Designing an antibody Fv against a Hahella thioredoxin-family protein

The target is a protein of the thiol-disulfide isomerase and thioredoxin group from the bacterium Hahella. The site is a largely helical surface with a loop running alongside it.

The target sequence is: MRTFKLYGTLGCHLCDLAEEVINDVLEANPDALNFITLAKVDISDSDDLMTAYAERIPVLACAETQAELAWPFDHQAFVNFLNQNLR

The binder is an antibody Fv with a heavy chain (HC) and a light chain (LC), and it starts as: VH: QVQLQQSGAELVRPGTSVKMSCKAAGYSSTKHYIGWIKQRPGHGLEWIGDIDPEDGEINYNEKFKVKATLTADTSSVTAYMQLSSLTSEDSAIYYCTRTYKNNFQYWGQGTLVTVSA VL: DIVMTQSPSSLAMSVGQKVTLSCKSSQSLYDSRRFRRNLAWYQQKPGQSPKMLVYFAFLLFSGVPDRFIGSGSGTDFTLTISSVQAEDLADYFCQQSLQLPLTFGAGTKLELK

Here is the predicted structure of the unmutated complex.
């Protein structure tokens, strides 16, 4: 089970768009949720997260591999990111 | 898994109305609309409209706005379509669909409507 | 209304061959804000309801074999079947999901030789 975190904050329009891309892909393949966990992380909850991400959100990260995918990304970029981090 | 069960075939006379149903069953955690599609031989597939069975939001194809009336019963998660003032042009198979962002992901088995004098 | 034009109208193929079906829209289906390519493909076998194959141009829907490959952007889209199987005999429809009213192509009929 791989853990993916979408770093963002409330009121972030680009974060909403990134979430839509992710949801579109997962709606097509709901079985992926048997192999991944997706969590939204509000960076405003942590000074460390604000320092790391405040000027870069939205960012998708795989907790196990440390890989990151920064906005902008489309459906194909997200699919490629999942595949690269499920191995 | 999502399943859509439609009401049975209808044989009706011109000038009358018919009301058909579409009941959604199965697991679903995201917002979806119930859409309606007309299929006639030689005329392909035509989108009639859709309805959100949770809050009653409706969209119509202007071509069908007078012909079709969409309703829903949120307690039973059932959508309905009524066709009025029936003519031979209304003879078709009518499908309901569960729609994600205007994509028809799941389809019912269809309701055949035959308008005959 | 967005007009969807499919070609060819019918096609006969042998098992194992590669098939490419074309769909063209009268205006762009690309939503650059959401990075969506608003085109879906459906399969309908005789006597059955349509079944979704692909949406947003390339996302393969659950349960659909990976020999089905959607591609394209803007106004020109294709559905490719990399190695046709006997069970792929059907009508294939494209549909734009960009704006109301939602519209379909007239279909391509795929037959075995």
């Amino acid at each position: 089970m791989r853990t993916f975190k979408l770093y963002g904050t409330l009121g972030c329009h680009l974060c909403d768009l990134a979430e839509e891309v992710i949801n579109d892909v997962l709606e097509a393949n709901p079985d992926a949720l048997n192999f991944i966990t997706l969590a939204k992380v509000d960076i405003s909850d942590s000074d460390d997260l604000m320092t790391a991400y405040a000027e870069r959100i939205p960012v998708l990260a795989c907790a196990e591999t440390q890989a990151e995918l920064a906005w902008p990304f489309d459906h194909q970029a997200f699919v490629n990111f999942l595949n690269q981090n499920l191995r | 898994q999502v399943q859509l069960q439609q009401s049975g075939a209808e044989l009706v006379r011109p000038g009358t109305s018919v009301k058909m149903s579409c009941k959604a069953a199965g697991y679903s955690s995201t917002k979806h609309y119930i859409g309606w599609i007309k299929q006639r031989p030689g005329h392909g597939l035509e989108w009639i409209g859709d309805i959100d069975p949770e809050d009653g939001e409706i969209n119509y194809n202007e071509k069908f706005k007078v012909k079709a009336t969409l309703t829903a019963d949120t307690s039973s998660v059932t959508a309905y379509m009524q066709l009025s003032s029936l003519t031979s042009e209304d003879s078709a198979i009518y499908y309901c669909t569960r729609t994600y962002k205007n994509n028809f992901q799941y389809w019912g088995q269809g309701t055949l409507v035959t308008v005959s004098a | 209304d967005i007009v969807m034009t499919q070609s060819p109208s019918s096609l006969a193929m042998s098992v194992g061959q590669k098939v490419t079906l074309s769909c063209k829209s009268s205006q762009s289906l690309y939503d650059s804000r959401r990075f969506r390519r608003n085109l879906a493909w459906y399969q309908q076998k005789p006597g059955q309801s349509p079944k979704m194959l692909v949406y947003f141009a390339f996302l393969l829907f659950s349960g659909v074999p990976d020999r089905f490959i959607g591609s394209g952007s803007g106004t020109d889209f294709t559905l490719t079947i990399s190695s046709v199987q006997a069970e792929d005999l059907a009508d294939y429809f494209c549909q734009q999901s960009l704006q109301l009213p939602l519209t379909f192509g007239a279909g391509t009929k795929l037959e075995l030789k």

Every structure and every effect on binding described here is computed, and none is measured. Binder residues carry HC or LC, and residues without a prefix belong to the target. Numbering runs sequentially along each chain and follows no antibody scheme.

One helical stretch of the site presents the acids E20, D24 and E27 among the nonpolar L17, V25 and A28. Beside it, the loop W71, P72, F73 and D74 leads into another helix at H75 and Q76. In the starting model, CDR-L1 reaches both the acidic helix and the loop, CDR-L2 lies across the two helices, and the heavy chain meets D24 and E27. Each candidate is built on the best design so far, called the working design, and is compared with it.

What happens with LC R33→I + LC F35→L + LC F58→L, two substitutions in CDR-L1 and one in CDR-L2? The candidate comes out ahead in the prediction and becomes the working design. LC I33 rests against L17, which the arginine only grazed. LC L35 keeps the phenylalanine's contacts with W71, P72 and D74 and adds F73, while LC L58 holds Q76 but lets go of H75. Elsewhere LC R36 settles against H75, and HC T30 and HC H32 lose their hydrogen bonds to E27. Branched aliphatic side chains plausibly suit the nonpolar patches here, but the credit cannot be divided among the three.

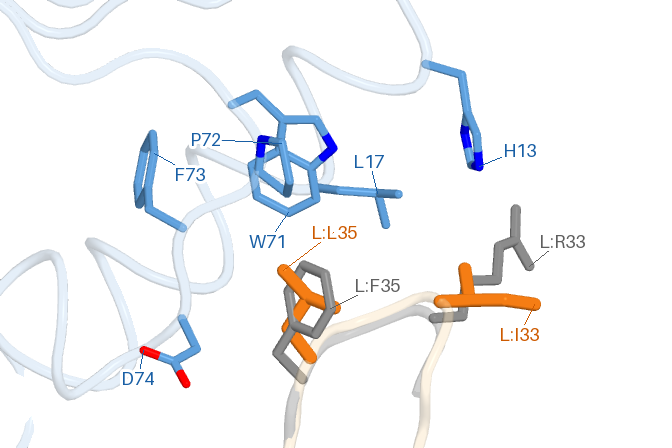
LC F35→L and LC R33→I near L17 and the W71 to D74 loop, with old side chains in gray, new ones in orange and target residues in blue. Dashes in these pictures mark polar contacts in a single prediction; a bond that most other predictions lack is treated as absent in the text.

Does HC H32→Y, a larger ring in CDR-H1, make a difference? The prediction stays about level, and the histidine remains. In the working design it has no stable contact with the target, and the tyrosine finds none either. The contacts of LC R36 with H75 and of LC L58 with Q76 drop away at no evident cost.

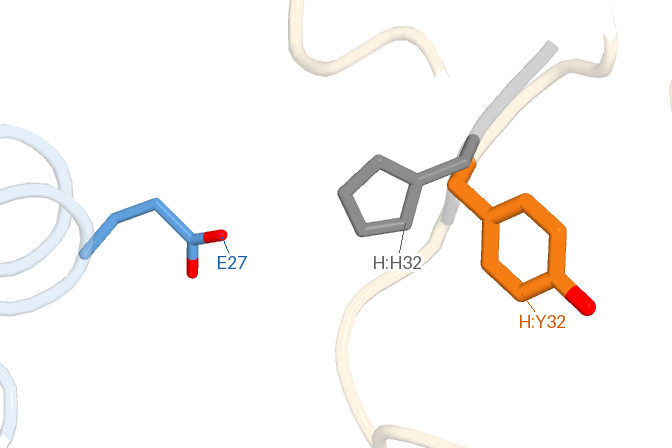
HC H32→Y, shown with target E27.

How does LC R34→V fare in CDR-L1? By the model, it is far less likely to bind, and it is set aside. The arginine forms a salt bridge with E20, whereas valine is short and uncharged. The variant cannot be placed on the target with confidence, so there are no new contacts to read, but the natural inference is that this charge pair helps anchor the loop.

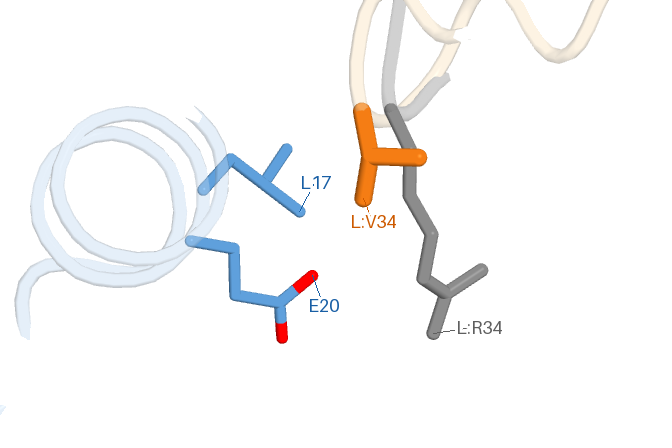
LC R34→V laid onto the working design's pose, beside L17 and E20.

And one position along, what of LC L35→H? This candidate comes out far behind in the prediction, so leucine stays. Leucine lies against the whole run from W71 to D74, while histidine keeps only the two ends and gives up P72 and F73. LC L58 also leaves Q76, although HC T30 regains its hydrogen bond to E27. A flat, polar ring is probably a poor partner for the nonpolar middle of this loop.

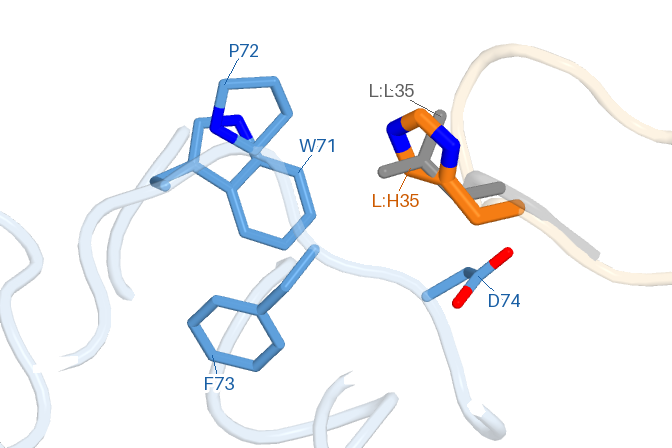
LC L35→H with W71, P72, F73 and D74.

What does LC L58→Q do in CDR-L2? It leaves the design less likely to bind, by the model, and is not kept. Glutamine could in principle hydrogen bond with Q76, yet it only brushes the residue that leucine leaned on. CDR-L1 loosens too: LC L35 loses F73, and the salt bridges from LC R36 to E20 and from LC R37 to D74 disappear. The substitution may alter how the whole light chain sits.

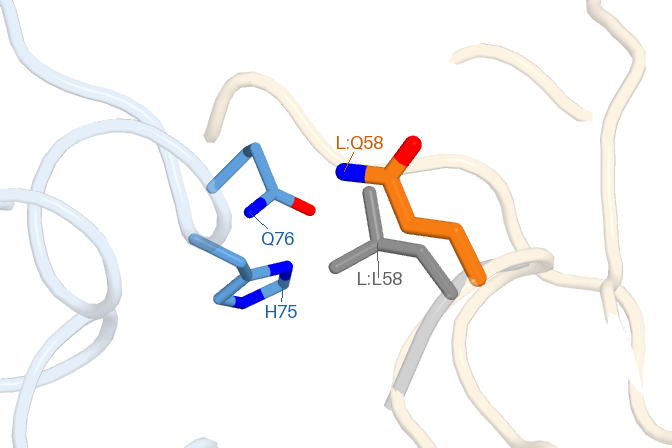
LC L58→Q beside H75 and Q76.

Where does the combination LC I33→G + LC R34→K + LC L58→Y land? It lands behind in the prediction, and the working design stands. Glycine, having no side chain, gives up nearly all contact with L17. Lysine preserves the salt bridge to E20, and tyrosine touches both H75 and Q76, while LC R36 comes off H75. Uncovering L17 and making the loop more flexible is a reasonable explanation, though any of the three substitutions could contribute.

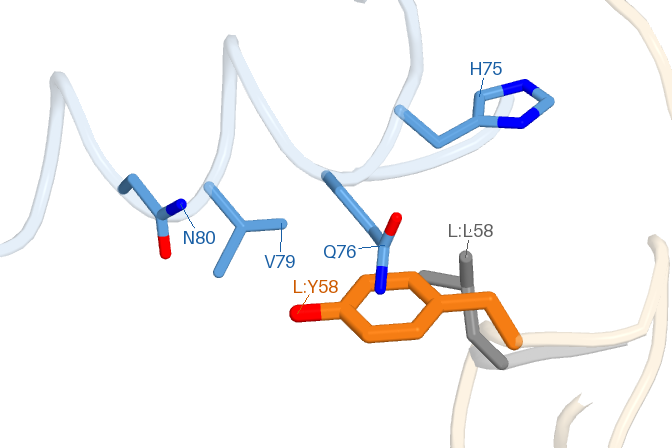
LC L58→Y with H75, Q76, V79 and N80.

Suppose CDR-L2 takes LC L60→F instead? The model rates this candidate less likely to bind, and leucine is retained. Both side chains merely skim A28 and N29, so the ring adds no contact. Farther off, the salt bridges from LC R36 to E20 and from LC R37 to D74 are lost, along with the contact between LC L58 and Q76. The cost of the extra bulk seems to be indirect.

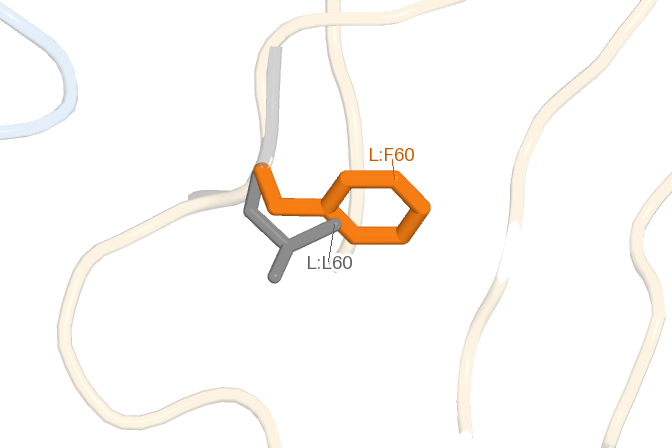
LC L60→F, with no target residue near enough to be drawn.

What about LC Y55→K, in the framework just before CDR-L2? It falls far behind in the prediction and is dropped. The tyrosine hydrogen bonds to the backbone of D24 and A28 and lies against E27 and A28. With lysine, the model finds no reliable arrangement of the complex. A positive charge might look attractive near so many acids, but this position faces backbone and an alanine methyl group, where a partly buried charge may be costly.

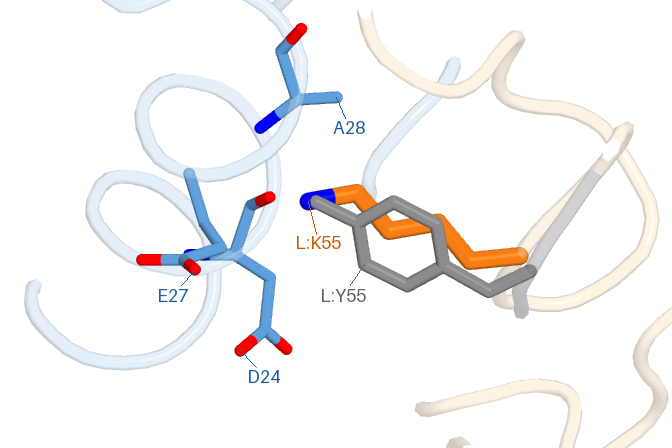
LC Y55→K laid onto the working design's pose, with D24, E27 and A28.

How does the design respond to HC T30→Y + HC K101→N + LC L35→F, spread over CDR-H1, CDR-H3 and CDR-L1? It becomes far less likely to bind, by the model, and none of the three is carried forward. Beforehand, HC T30 hardly reaches E27, HC K101 forms a salt bridge with D24, and LC L35 covers the target loop. Afterwards no trustworthy placement emerges. The starting design accommodated LC F35, which casts some suspicion on the lost charge or the added heavy-chain bulk, but neither is tested alone.

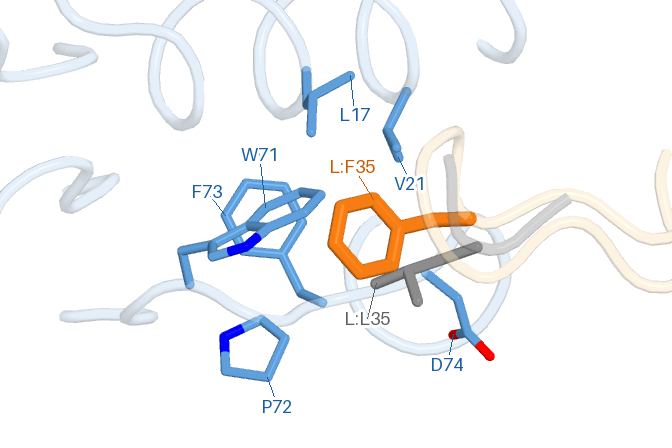
LC L35→F laid onto the working design's pose, near L17, V21 and the W71 to D74 loop.

What would LC L35→R bring to CDR-L1? The prediction puts it behind, and leucine again stays. Arginine lies along W71, P72 and D74, but it misses F73 and forms no salt bridge with D74. Of the four side chains seen here, only leucine reaches F73, which suggests that its shape matters as well as its nonpolar character.

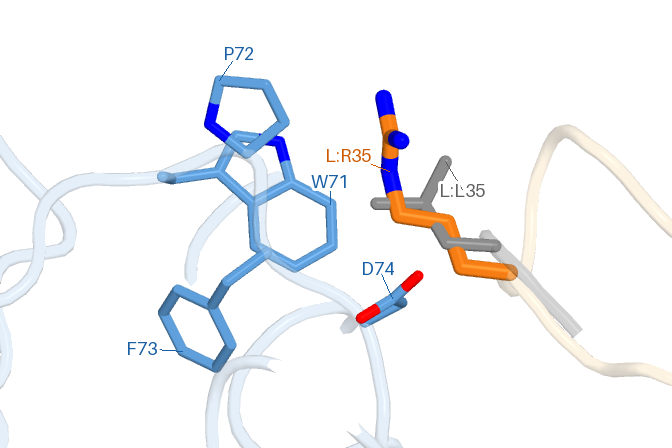
LC L35→R against W71, P72, F73 and D74.

Back in CDR-H1, does HC H32→N matter? It makes the design more likely to bind, by the model, and joins the working design. Neither histidine nor the smaller asparagine holds a lasting contact with the target, so the contacts do not explain the gain.

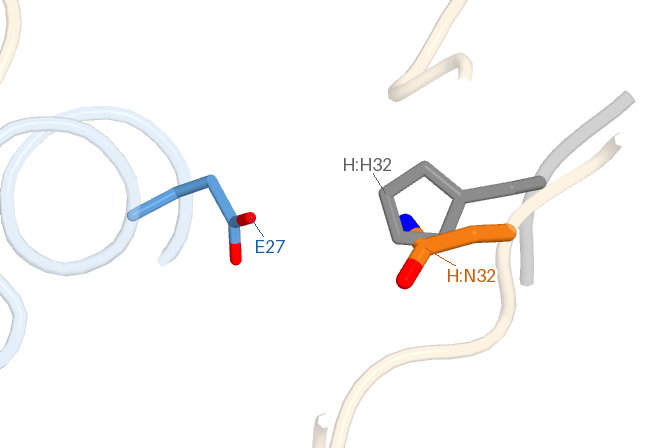
HC H32→N, shown with target E27.

What follows from LC R37→N in CDR-L1? The candidate comes out behind in the prediction, and arginine is kept. Its salt bridge to D74 vanishes with the short, neutral asparagine, which finds no steady partner, and the neighbouring LC R36 loses its bridge to E20. Reach and positive charge both appear useful for holding this edge of the target loop.

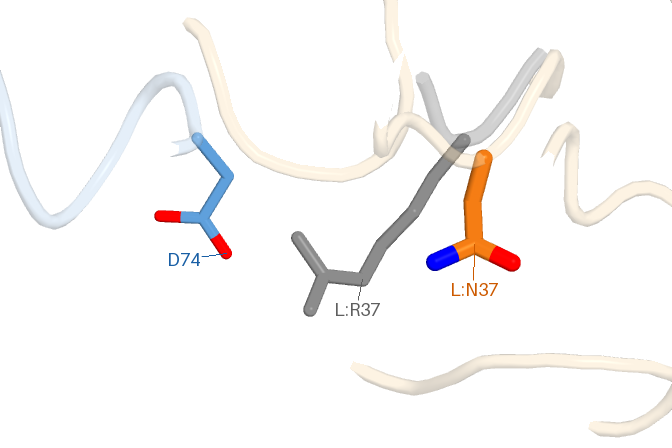
LC R37→N, shown with target D74.

And if the framework takes LC Y55→V? This candidate comes out ahead in the prediction and is the new working design. Valine gives up the tyrosine's backbone hydrogen bonds and only just meets A28. However, LC L59 and LC F61 now close onto A28, with LC L59 leaving D24. A smaller nonpolar residue may let CDR-L2 settle more snugly on the helix. Since the tyrosine proves dispensable, the earlier lysine result probably reflects what lysine introduced more than what it replaced.

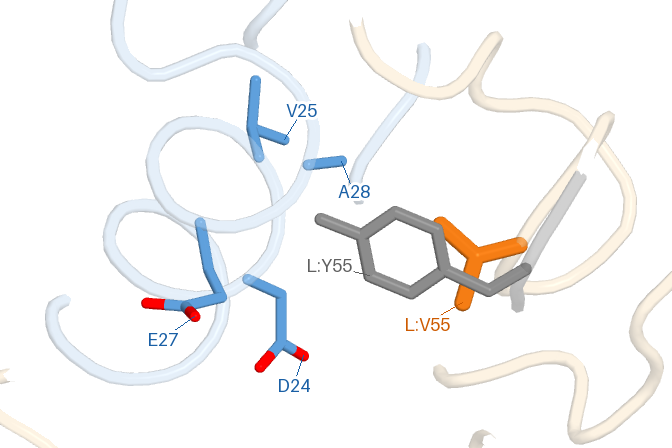
LC Y55→V with D24, V25, E27 and A28.

What do three conservative substitutions, HC Y100→F + LC R36→K + LC F61→Y, add up to? Together they are less likely to bind, by the model, and are discarded. Without its hydroxyl, HC F100 in CDR-H3 loses both the hydrogen bond and the packing with D24, keeping only E27. LC K36 still bridges E20 and D24, and LC Y61 still covers A28. Meanwhile LC L59 slips off A28 and HC Q105 gains a hydrogen bond to E27. The missing hydroxyl is the most visible suspect, but it is not isolated.

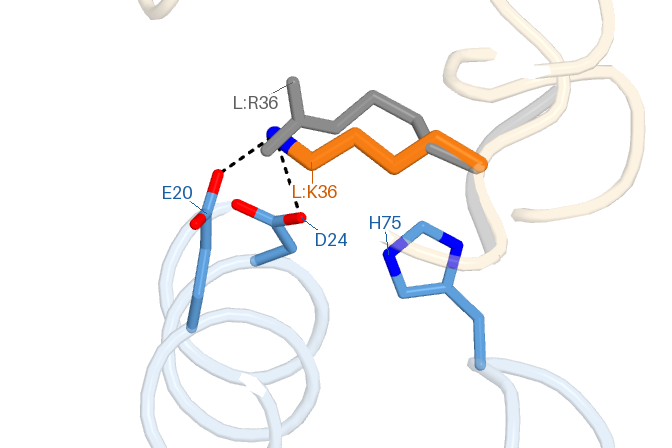
LC R36→K with E20, D24 and H75.

How about HC N32→Y + HC Y33→D + HC F104→L, in CDR-H1 and CDR-H3? The result is roughly a tie in the prediction, so the working design is unchanged. None of these positions steadily touches the target before or after. HC T30 gains a hydrogen bond and packing with E27, while LC L59 loses A28. A tie for a group can mean either that each substitution is neutral or that their effects cancel.

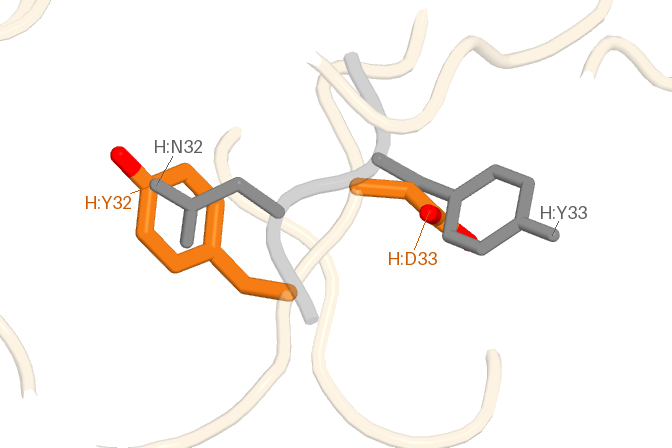
HC N32→Y and HC Y33→D, with no target residue close enough to be drawn.

What does HC N32→Y do by itself? It is about as likely to bind, by the model, and asparagine stays. The tyrosine makes no stable contact, and again HC T30 bonds to E27 as LC L59 leaves A28. Tyrosine has now tied with both histidine and asparagine, in different backgrounds, so no firm chemical preference can be read at this position.

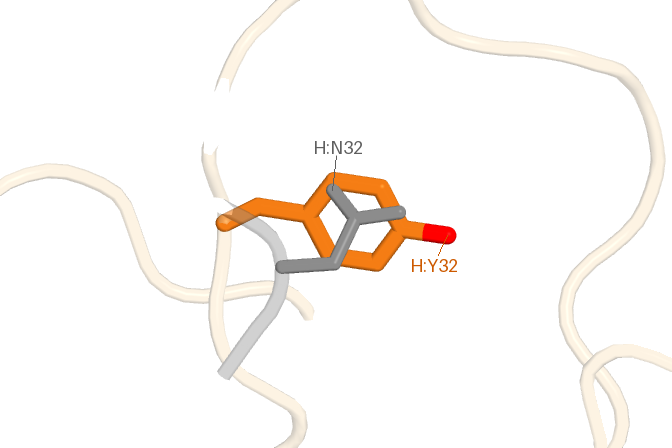
HC N32→Y, with no target residue within drawing range.

And HC Y33→D by itself? It too runs level in the prediction and is not adopted. Neither side chain engages the target steadily, although HC R98 picks up a salt bridge with E27. An added acid is tolerated despite the acidic site, presumably because it sits outside the contact surface.

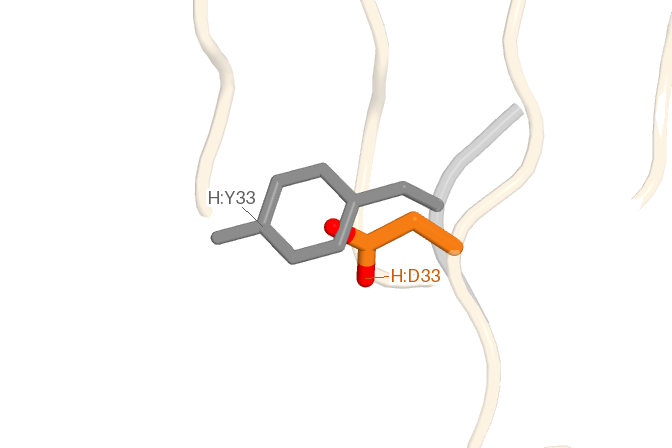
HC Y33→D, with no target residue near enough to appear.

What happens to the design with LC R36→S in CDR-L1? The model finds it about equally likely to bind, and arginine remains. Serine gives up the salt bridges to both E20 and D24 and scarcely reaches H75. But HC K101 gains a salt bridge to E20, and both acids have other partners already, which may cushion the loss. A residue can make many contacts and still be replaceable.

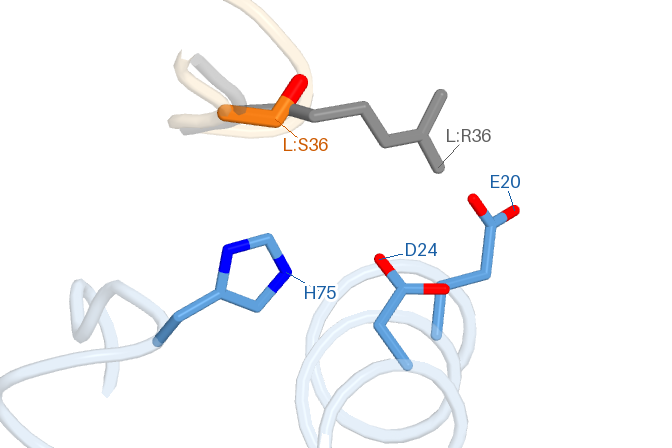
LC R36→S with E20, D24 and H75.

The best design overall carries HC H32→N + LC R33→I + LC F35→L + LC Y55→V + LC F58→L. It comes out far ahead of the start in the prediction, and its interface is modelled with confidence.

Its sequence is: VH: QVQLQQSGAELVRPGTSVKMSCKAAGYSSTKNYIGWIKQRPGHGLEWIGDIDPEDGEINYNEKFKVKATLTADTSSVTAYMQLSSLTSEDSAIYYCTRTYKNNFQYWGQGTLVTVSA VL: DIVMTQSPSSLAMSVGQKVTLSCKSSQSLYDSIRLRRNLAWYQQKPGQSPKMLVVFALLLFSGVPDRFIGSGSGTDFTLTISSVQAEDLADYFCQQSLQLPLTFGAGTKLELK

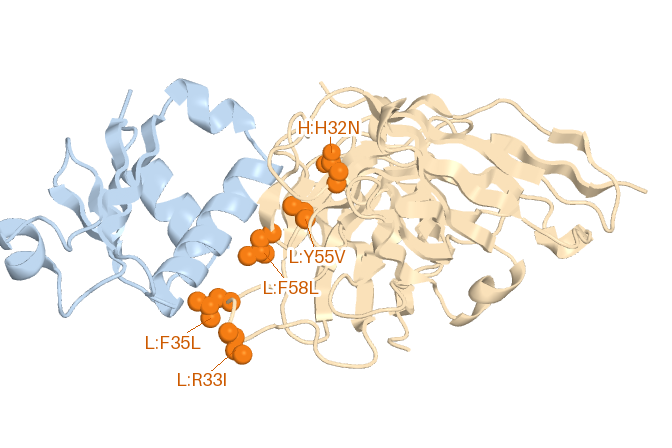
The whole final complex, with the target in pale blue, the binder in pale orange and the side chains that differ from the start as orange spheres.

What, then, does this target want from a binder? The predictions favor an interface carried mainly by the light chain, with long positive side chains at particular acids: LC R34 at E20 and LC R37 at D74. LC R36 also pairs with acids, but can give way to serine. Among these charges the model favors branched nonpolar residues, most clearly LC L35 on the W71 to D74 loop and, less certainly, LC I33 on L17. It prefers a small nonpolar valine at LC 55, with LC F56, LC L59 and LC F61 covering the surface around D24, V25, A28 and H75, and the backbone of LC S62 bonding to that of A28. From the heavy chain, HC Y100 and HC K101 offer D24 a hydroxyl and a positive charge, and both look worth keeping, though each is changed only in combination.

The predictions disfavor short neutral residues at LC 34 and LC 37, histidine or arginine at LC 35, lysine at LC 55, glutamine at LC 58 and a bulky ring at LC 60. Acidic as this site is, they favor positive charge where it can pair with a carboxylate, and compact nonpolar side chains on the patches in between.